A tryptophan just ahead of the two active-site cysteines is the landmark of this site on thioredoxin from Borreliaceae. The binder is a nanobody, numbered sequentially along its chain rather than by an antibody scheme. All structures and binding effects here are computed, not measured.

Target: MAISLTEEDFVVKVFDYKNDKEWSFRGDRPAIIDFYANWCGPCKMLSPIFEKLSKKYENSIDFYKVDTDKEQDISSAIGVQSLPTILFIPVDGKPKVSVGFLQEDAFENIIKDFFGF

Starting nanobody: QVQLQESGGGLVQAGGSLRLSCTTSGFANPKGPMSWFRQAPGEEREFVGAIYPLLEIADYADSVEGRFTISRDNAKNTFYLQMNSLKTEDTAVYYCARPENSRYNIRNGRPLLVWGQGTQVTVSS

Computed backbone of the complex, before any changes:
């Protein structure tokens, strides 16, 4: 089940972009973040896919979502330029960004290839 | 007040290389994200790639992955698009773009981006 992040949650659970000068993931396991807005049609199509995958991988991956209208500072810091934007974060190494709608099979292939499942 | 200026376009033979520059000024976050787009005649603008400095990554469209590299020069507020192994299909006007201000504003499903005027790249066979 995907968890909504505020700026305070993001800094604690993902990346303290206010104080850290370099990328440093704060989580213990891989994370995936869906950057969305309520007016975004493709985001609405992605939402059920994202939620389904969040249940399938609930013991392995943290699934987060960020409302870009409410959390503009997160969106600005990360550099979200189009919606949806999906951030794939490994425990070690640098994240991967995917922009636009992903069908379920494409989304799951990225999970398996990038995280090694 | 914010400005982007592309340069470095021109005519190049297929298989050749070219480096485009995007100089920025007036942005509240000079180290913020930046994107490259291109537009061939009669087509819509197409995403080429983006750099995410805080994430320390870049992302590229499938059509250019492995051939194009985005980089930055922090001292000059300049971003680069290095284009290698150019193909005739890469012919287009190339644009750089960034969000307008320090707060990200999204309206009508699209961010408010500031665009440069574009630089023509022509790849001959």
């Amino acid at each position: 089940m995907a968890i909504s992040l505020t700026e305070e949650d993001f800094v604690v659970k993902v990346f303290d972009y206010k104080n850290d000068k370099e990328w440093s993931f704060r989580g213990d396991r891989p994370a995936i973040i869906d950057f969305y807005a309520n007016w975004c049609g493709p985001c609405k199509m992605l939402s059920p896919i994202f939620e389904k995958l969040s249940k399938k991988y609930e013991n392995s991956i943290d699934f987060y979502k960020v409302d870009t209208d409410k959390e503009q500072d997160i969106s600005s810091a990360i550099g979200v330029q189009s919606l949806p934007t999906i951030l794939f974060i490994p425990v070690d190494g640098k994240p991967k960004v995917s922009v636009g709608f992903l069908q379920e099979d494409a989304f799951e292939n990225i999970i398996k290839d990038f995280f090694g499942f | 007040q914010v400005q982007l200026q592309e340069s470095g376009g021109g005519l190049v033979q297929a298989g050749g290389s070219l480096r485009l520059s995007c100089t920025t000024s007036g942005f509240a976050n000079p180290k913020g994200p930046m994107s490259w787009f291109r537009q061939a005649p009669g087509e819509e603008r197409e995403f080429v790639g983006a750099i995410y400095p805080l994430l320390e990554i870049a992302d590229y469209a499938d059509s250019v992955e492995g051939r194009f590299t985005i980089s930055r020069d922090n001292a000059k507020n300049t971003f680069y698009l290095q284009m290698n192994s150019l193909k005739t299909e890469d012919t287009a006007v190339y644009y750089c773009a960034r969000p307008e201000n320090s707060r990200y504003n999204i309206r009508n499903g699209r961010p408010l981006l500031v665009w440069g005027q574009g630089t023509q790249v022509t790849v001959s066979s």

Mutations are always in the nanobody. Each design is built on and compared with the baseline, the best design so far, which is initially the starting sequence.

## Design 1: Y52V+Y104F+N108V

Tyr52 in CDR2 rests on target Val97. In CDR3, Tyr104 lies against target Val80 and hydrogen-bonds to its backbone, while Asn108 grazes the landmark Trp39. The mutations are predicted to compromise affinity, and the baseline stands. No reliable bound structure emerges, so the cause cannot be traced.

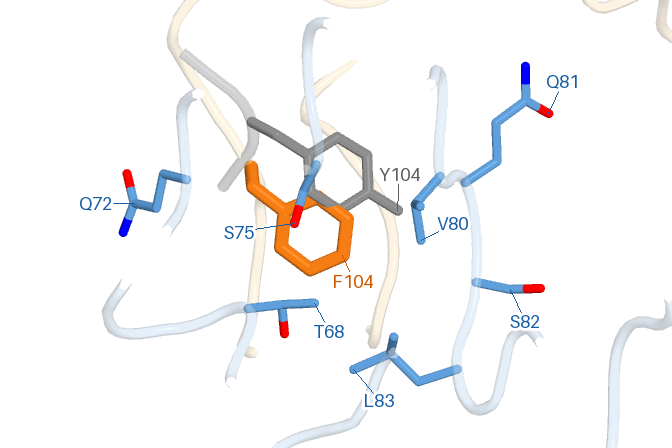
Y104F near target Val80, Gln81 and Ser82, with the old side chain gray, the new one orange and target residues blue. Here and below, any dashes link polar atoms that lie close in one sampled model; some don't hold up in repeat predictions, and the text doesn't count them.

## Design 2: E56T+Y104H

Glu56 in CDR2 forms a salt bridge with target Lys94 and a hydrogen bond to the Trp23 backbone, but sits near the like-charged Glu22. Tyr104 contacts target Val80. Of the baseline and this variant, the better predicted binder is the baseline. The variant cannot be placed with confidence; losing the salt bridge may contribute.

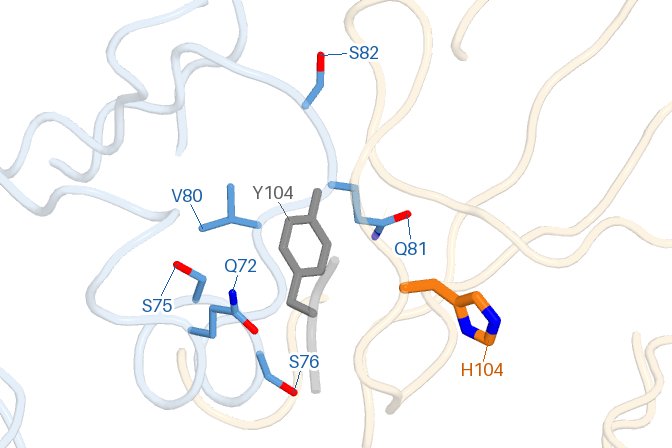
Y104H near target Val80 and Gln81, with the variant overlaid on the baseline pose.

## Design 3: E56Y+A97T

Tyrosine replaces the glutamate lying against target Trp23 and Lys94, and threonine replaces Ala97, which has no lasting target contact. When these mutations enter the baseline, predicted binding is weakened, and both are dropped. The binding mode is uncertain, leaving the loss unexplained.

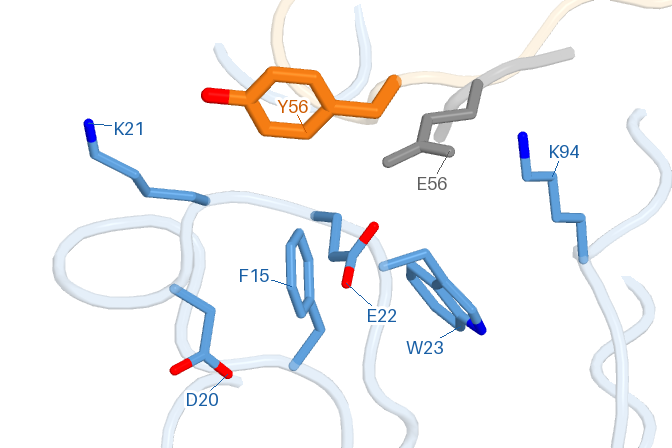
E56Y among target Glu22, Trp23 and Lys94.

## Design 4: K31R+P33T

In CDR1, Lys31 has no regular partner and Pro33 sits on target Gly79. K31R+P33T yields a tighter predicted binder, which becomes the baseline. Arg31 hydrogen-bonds to the backbone of target Lys21. Thr33 touches target Gly79 and Gln81 and hydrogen-bonds to the Gly79 backbone. Exposed backbone probably suits these hydrogen-bond donors, a role proline cannot fill, though neither mutation is tested alone.

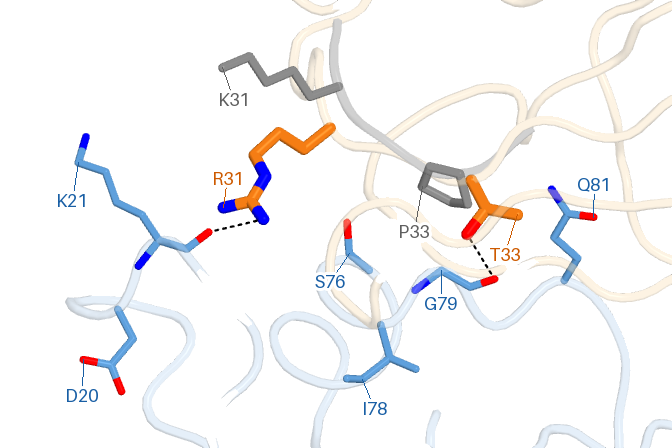
P33T and K31R with target Lys21, Gly79 and Gln81.

## Design 5: E56G+I57V+Y104F

Glu56 engages target Trp23 and Lys94, Ile57 lies along target Lys94 to Val97, and Tyr104 meets target Val80. The mutations are predicted to leave affinity about the same, so the baseline stays. Gly56 hydrogen-bonds through its backbone to target Lys94, Val57 retains target Lys94 and Pro95, and Phe104 finds no stable contact. The salt bridge appears dispensable, perhaps because repulsion from target Glu22 disappears with it.

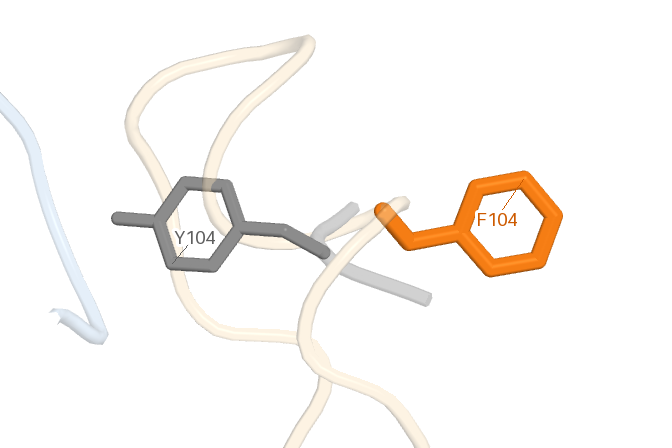
Y104F, with the baseline overlaid on the variant's pose.

## Design 6: E56G+Y104F+P111A

The same mutations at Glu56 and Tyr104 now accompany one at Pro111, which leans on target Gln81. Of the two nanobodies, the better predicted binder is by far the variant, the new baseline.

Phe104 nestles among target Trp39 and Val80 to Leu83, while Gly56 only brushes target Lys94. Ala111 and Gly109 form backbone-to-backbone hydrogen bonds with target Gln81 and Leu83, respectively. Replacing proline frees a backbone NH, which plausibly lets CDR3 pair with this target loop and seat the phenyl ring. Design 5 supports that reading, although it also differs at position 57.

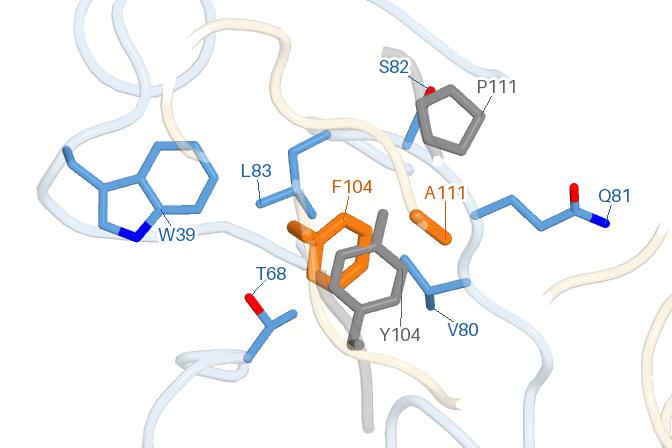
Y104F and P111A with target Trp39, Val80, Gln81 and Leu83, the earlier binder overlaid on the new pose.

## Design 7: N105D+I106P+A111I

Asn105 skims target Trp39, Ile106 rests on it, and Ala111 pairs with target Gln81. When these mutations are introduced, predicted binding is improved, and all are carried forward. The new residues keep the same partners. Elsewhere, Tyr52 gains target Gly79, Leu54 trades contact with target Tyr17 for a backbone hydrogen bond with Trp23, and Pro99 leaves target Gln81. Proline may stiffen CDR3, and isoleucine may cover target Gln81 more fully.

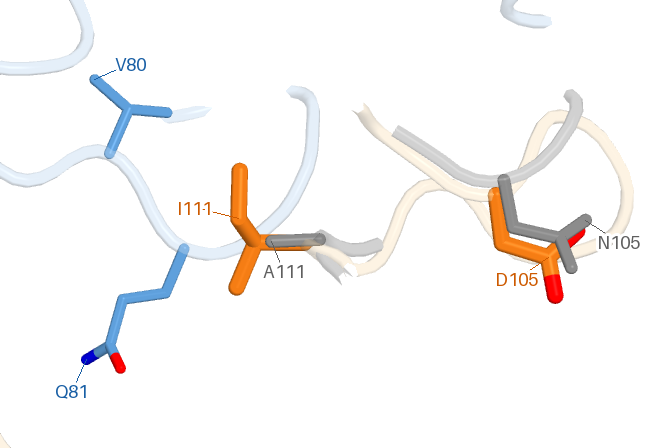
A111I and N105D, shown with target Val80 and Gln81.

## Design 8: A28D+I111A

Ala28 makes no consistent target contact, while Ile111 lies against target Gln81 and pairs with its backbone. A28D+I111A yields a looser predicted binder and is set aside. Asp28 gains no partner and Ala111 keeps both interactions, so the contacts offer no clear explanation.

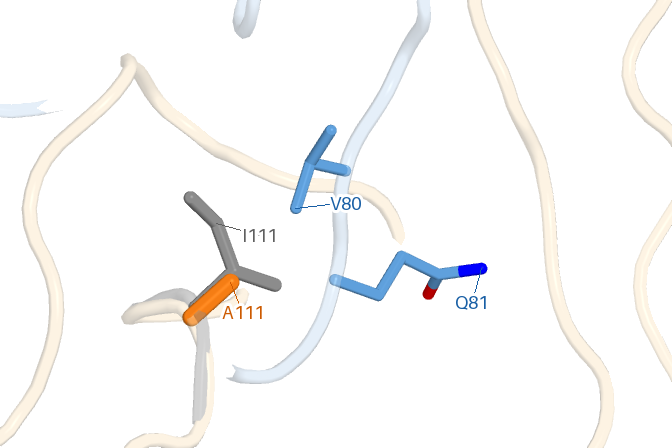
I111A beside target Val80 and Gln81.

## Design 9: L55W+G109W

Leu55 occupies a hydrophobic patch of target Trp23, Ile78 and Pro95. The Gly109 backbone hydrogen-bonds to target Ser82 and Leu83. These mutations severely compromise predicted affinity and are not kept. No dependable complex is obtained; tryptophan may be too bulky at either position or both.

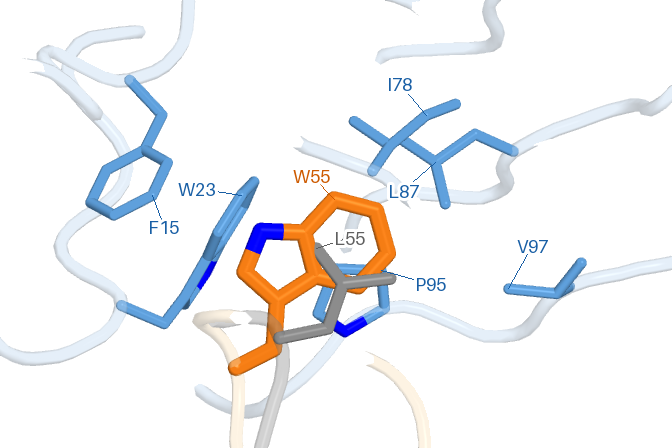
L55W among target Trp23, Ile78 and Pro95.

## Design 10: P30S+I57V+I111A

Pro30 has no stable partner, Ile57 touches target Lys94 and Val97, and Ile111 meets target Gln81. Between baseline and variant, the better predicted binder remains the baseline. Ser30 stays free, Val57 exchanges target Val97 for Pro95, and Ala111 holds target Gln81. Thr33 and Pro99 regain contacts, but Gly109 loses its bond to target Ser82. I111A, shared with design 8, is a likely contributor.

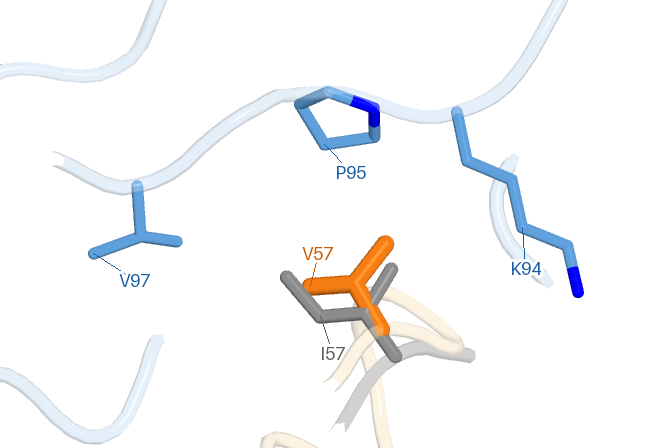
I57V beside target Lys94, Pro95 and Val97.

## Design 11: F104Y+G109E

Phe104 contacts target Trp39, Val80, Ser82 and Leu83, and Gly109 hydrogen-bonds to the latter two. With these mutations, predicted binding is greatly weakened, and the baseline holds. Tyr104 retains only target Trp39. Glu109 loses the glycine's backbone bonds, instead touching target Trp39, Cys40 and Pro42 and bonding to the Gly41 backbone. The added hydroxyl, the charged side chain or both seem to draw CDR3 off its partner loop.

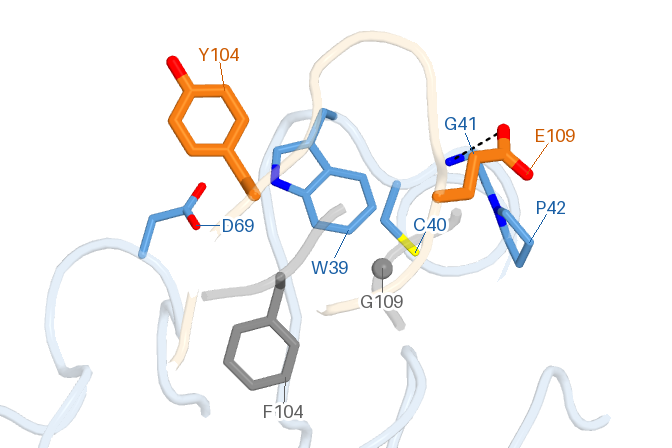
F104Y and G109E near target Trp39 to Pro42, with the baseline overlaid on the variant's pose.

## Design 12: A28D+P30S+I57V

Ala28 and Pro30 lack steady partners, and Ile57 lies on target Lys94 and Val97. These mutations yield a binder predicted to be about equivalent to the baseline, which is retained. Asp28 and Ser30 remain free and Val57 meets target Lys94 and Pro95, while some hydrogen bonds change elsewhere. Since this design combines the mutations of designs 8 and 10 without I111A, it implicates that mutation in both losses.

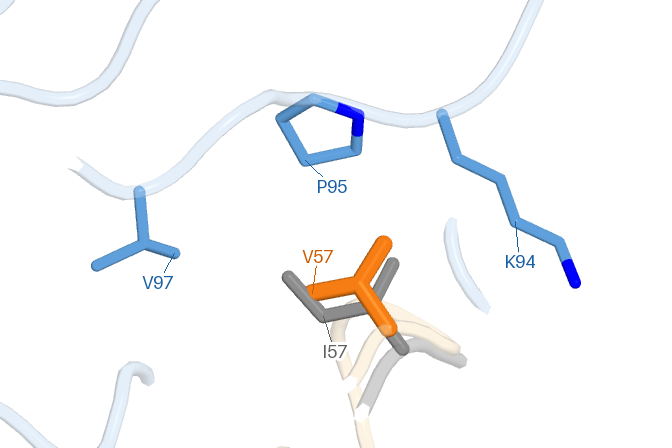
I57V with target Lys94, Pro95 and Val97.

## Design 13: L54R+I57Q

Leu54 sits against target Phe15 and Ala77 and pairs with the Trp23 backbone, while Ile57 covers target Lys94 and Val97. The mutations are predicted to compromise affinity sharply and are discarded. No trustworthy pose results, but polar side chains probably match these largely nonpolar contacts poorly.

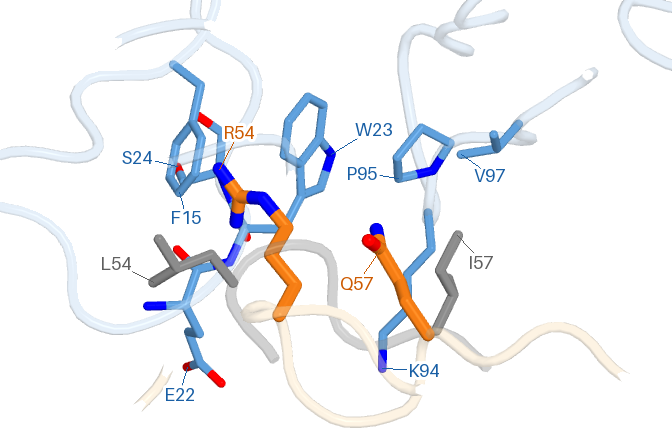
L54R and I57Q near target Phe15, Trp23, Lys94 and Val97, with the variant overlaid on the baseline pose.

## Design 14: P30S+P53L+I111A

Neither Pro30 nor Pro53 consistently touches the target, whereas Ile111 contacts target Gln81. Of the two nanobodies, the better predicted binder is the variant, which becomes the baseline.

Ser30 and Leu53 gain no partners, and Ala111 keeps target Gln81. However, Arg31 now forms a salt bridge with target Asp73 and rests on Ala77, whose backbone pairs with the binder's Gly32. Gly109 loses its bond to target Ser82. Given designs 10 and 12, P53L is the likeliest driver, perhaps by letting CDR1 settle against the target helix.

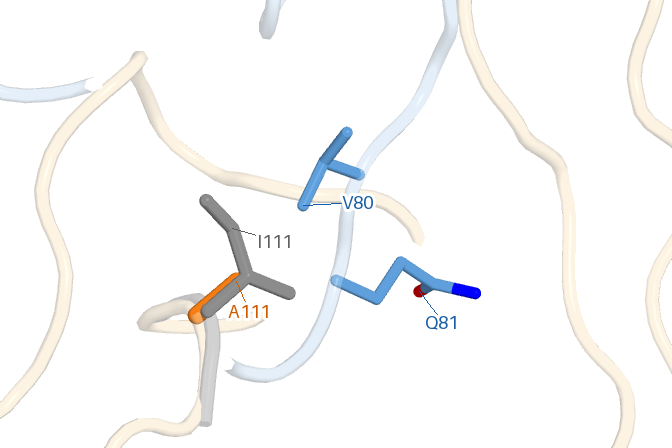
I111A next to target Val80 and Gln81.

## Design 15: L54Y+F104P+L113V

Leu54 contacts target Phe15, Trp23 and Ala77. Phe104 is surrounded by target Trp39, Thr68, Val80, Gln81 and Leu83, and Leu113 just reaches target Gln81. When these mutations are introduced, modelled binding is much weakened, so none is kept. Tyr54 adds target Tyr17 but loses the Trp23 bond, Pro104 keeps only target Trp39 and Leu83, and Val113 loses touch. Removing the phenyl ring is a plausible major cost, though it is not isolated.

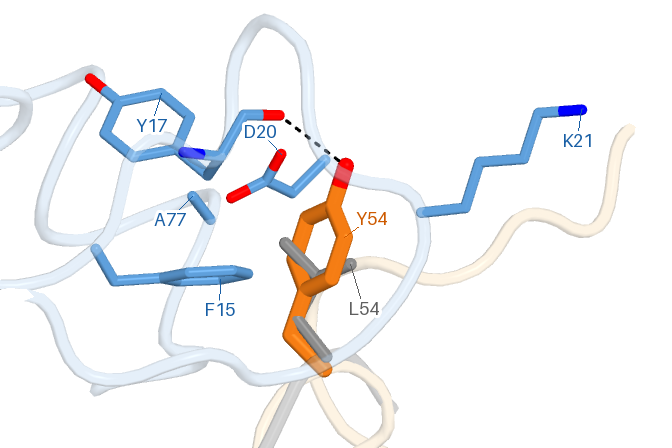
L54Y among target Phe15, Tyr17 and Ala77.

## Design 16: Y52W+L55V+G56E

Tyr52 spans target Gly79 and Val97, Leu55 covers target Trp23, Ile78 and Pro95, and Gly56 bonds to target Lys94. These mutations yield a far looser predicted binder, leaving the baseline in place. Trp52 swaps target Gly79 for Ile78, which Val55 no longer reaches. Glu56 restores its salt bridge to target Lys94, but Arg31 loses its own to target Asp73, and Leu54 no longer pairs with target Trp23. Resizing these side chains may unseat both CDR2 and CDR1.

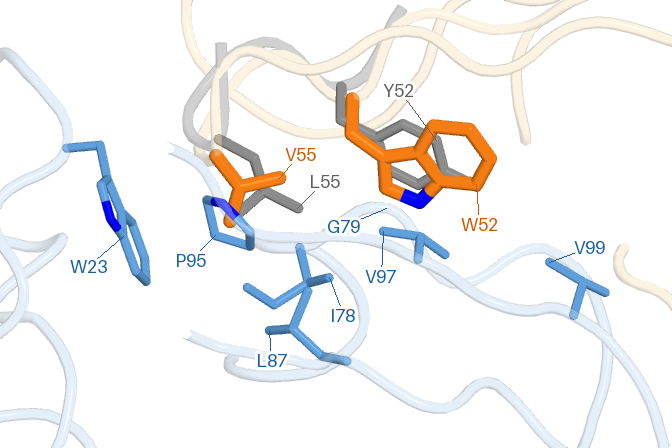
L55V and Y52W with target Trp23, Ile78, Pro95 and Val97.

## Design 17: R31I+G32H+F104N

Arg31 and Gly32 hold the target helix at Asp73 and Ala77, while Phe104 sits between target Trp39 and the Val80 loop. The mutations heavily compromise predicted affinity and are dropped. The pose shifts: Ile31 has no steady partner, His32 touches target Ala77 without the backbone bond, and Asn104 scarcely reaches target Gln81. Anchors in both loops are probably lost together.

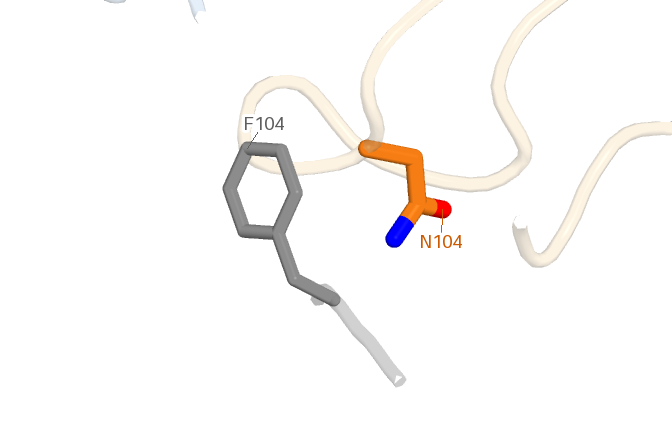
F104N, with the baseline overlaid on the variant's pose.

## The best design

Design 14 is the best overall, predicted to bind far better than the start. It carries P30S+K31R+P33T+P53L+E56G+Y104F+N105D+I106P+P111A.

Sequence: QVQLQESGGGLVQAGGSLRLSCTTSGFANSRGTMSWFRQAPGEEREFVGAIYLLLGIADYADSVEGRFTISRDNAKNTFYLQMNSLKTEDTAVYYCARPENSRFDPRNGRALLVWGQGTQVTVSS

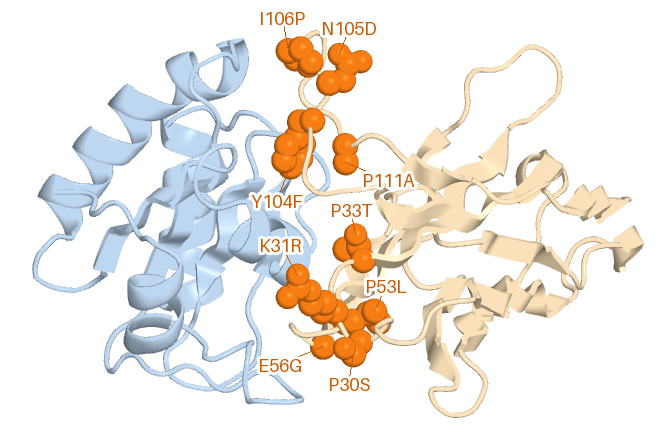
The final complex, with the target pale blue, the nanobody pale orange and side chains that differ from the start as orange spheres.

## What the target wants

The predictions favor a binder that pairs with exposed target backbone and covers the nonpolar patches beside it. In CDR3, that means phenylalanine at 104 between target Trp39 and the Val80 loop, glycine at 109 against target Leu83, and a free backbone NH at 111 for target Gln81. Alanine serves there, though isoleucine appears preferable.

In CDR1, they favor Arg31 facing target Asp73, Gly32 against target Ala77, and small hydroxyl side chains at 33 and 35 for target Gly79 and Gln81. In CDR2, they favor Tyr52 and medium aliphatic residues at 54, 55 and 57 over target Phe15, Trp23, Ile78, Pro95 and Val97. Glycine suffices at 56, and Leu53 may help indirectly.

Because mutations come in groups, the cautions are inferences. The predictions argue against polar residues or proline at 104, large side chains at 109, resizing 52 or 55, and strongly polar residues at 54 or 57.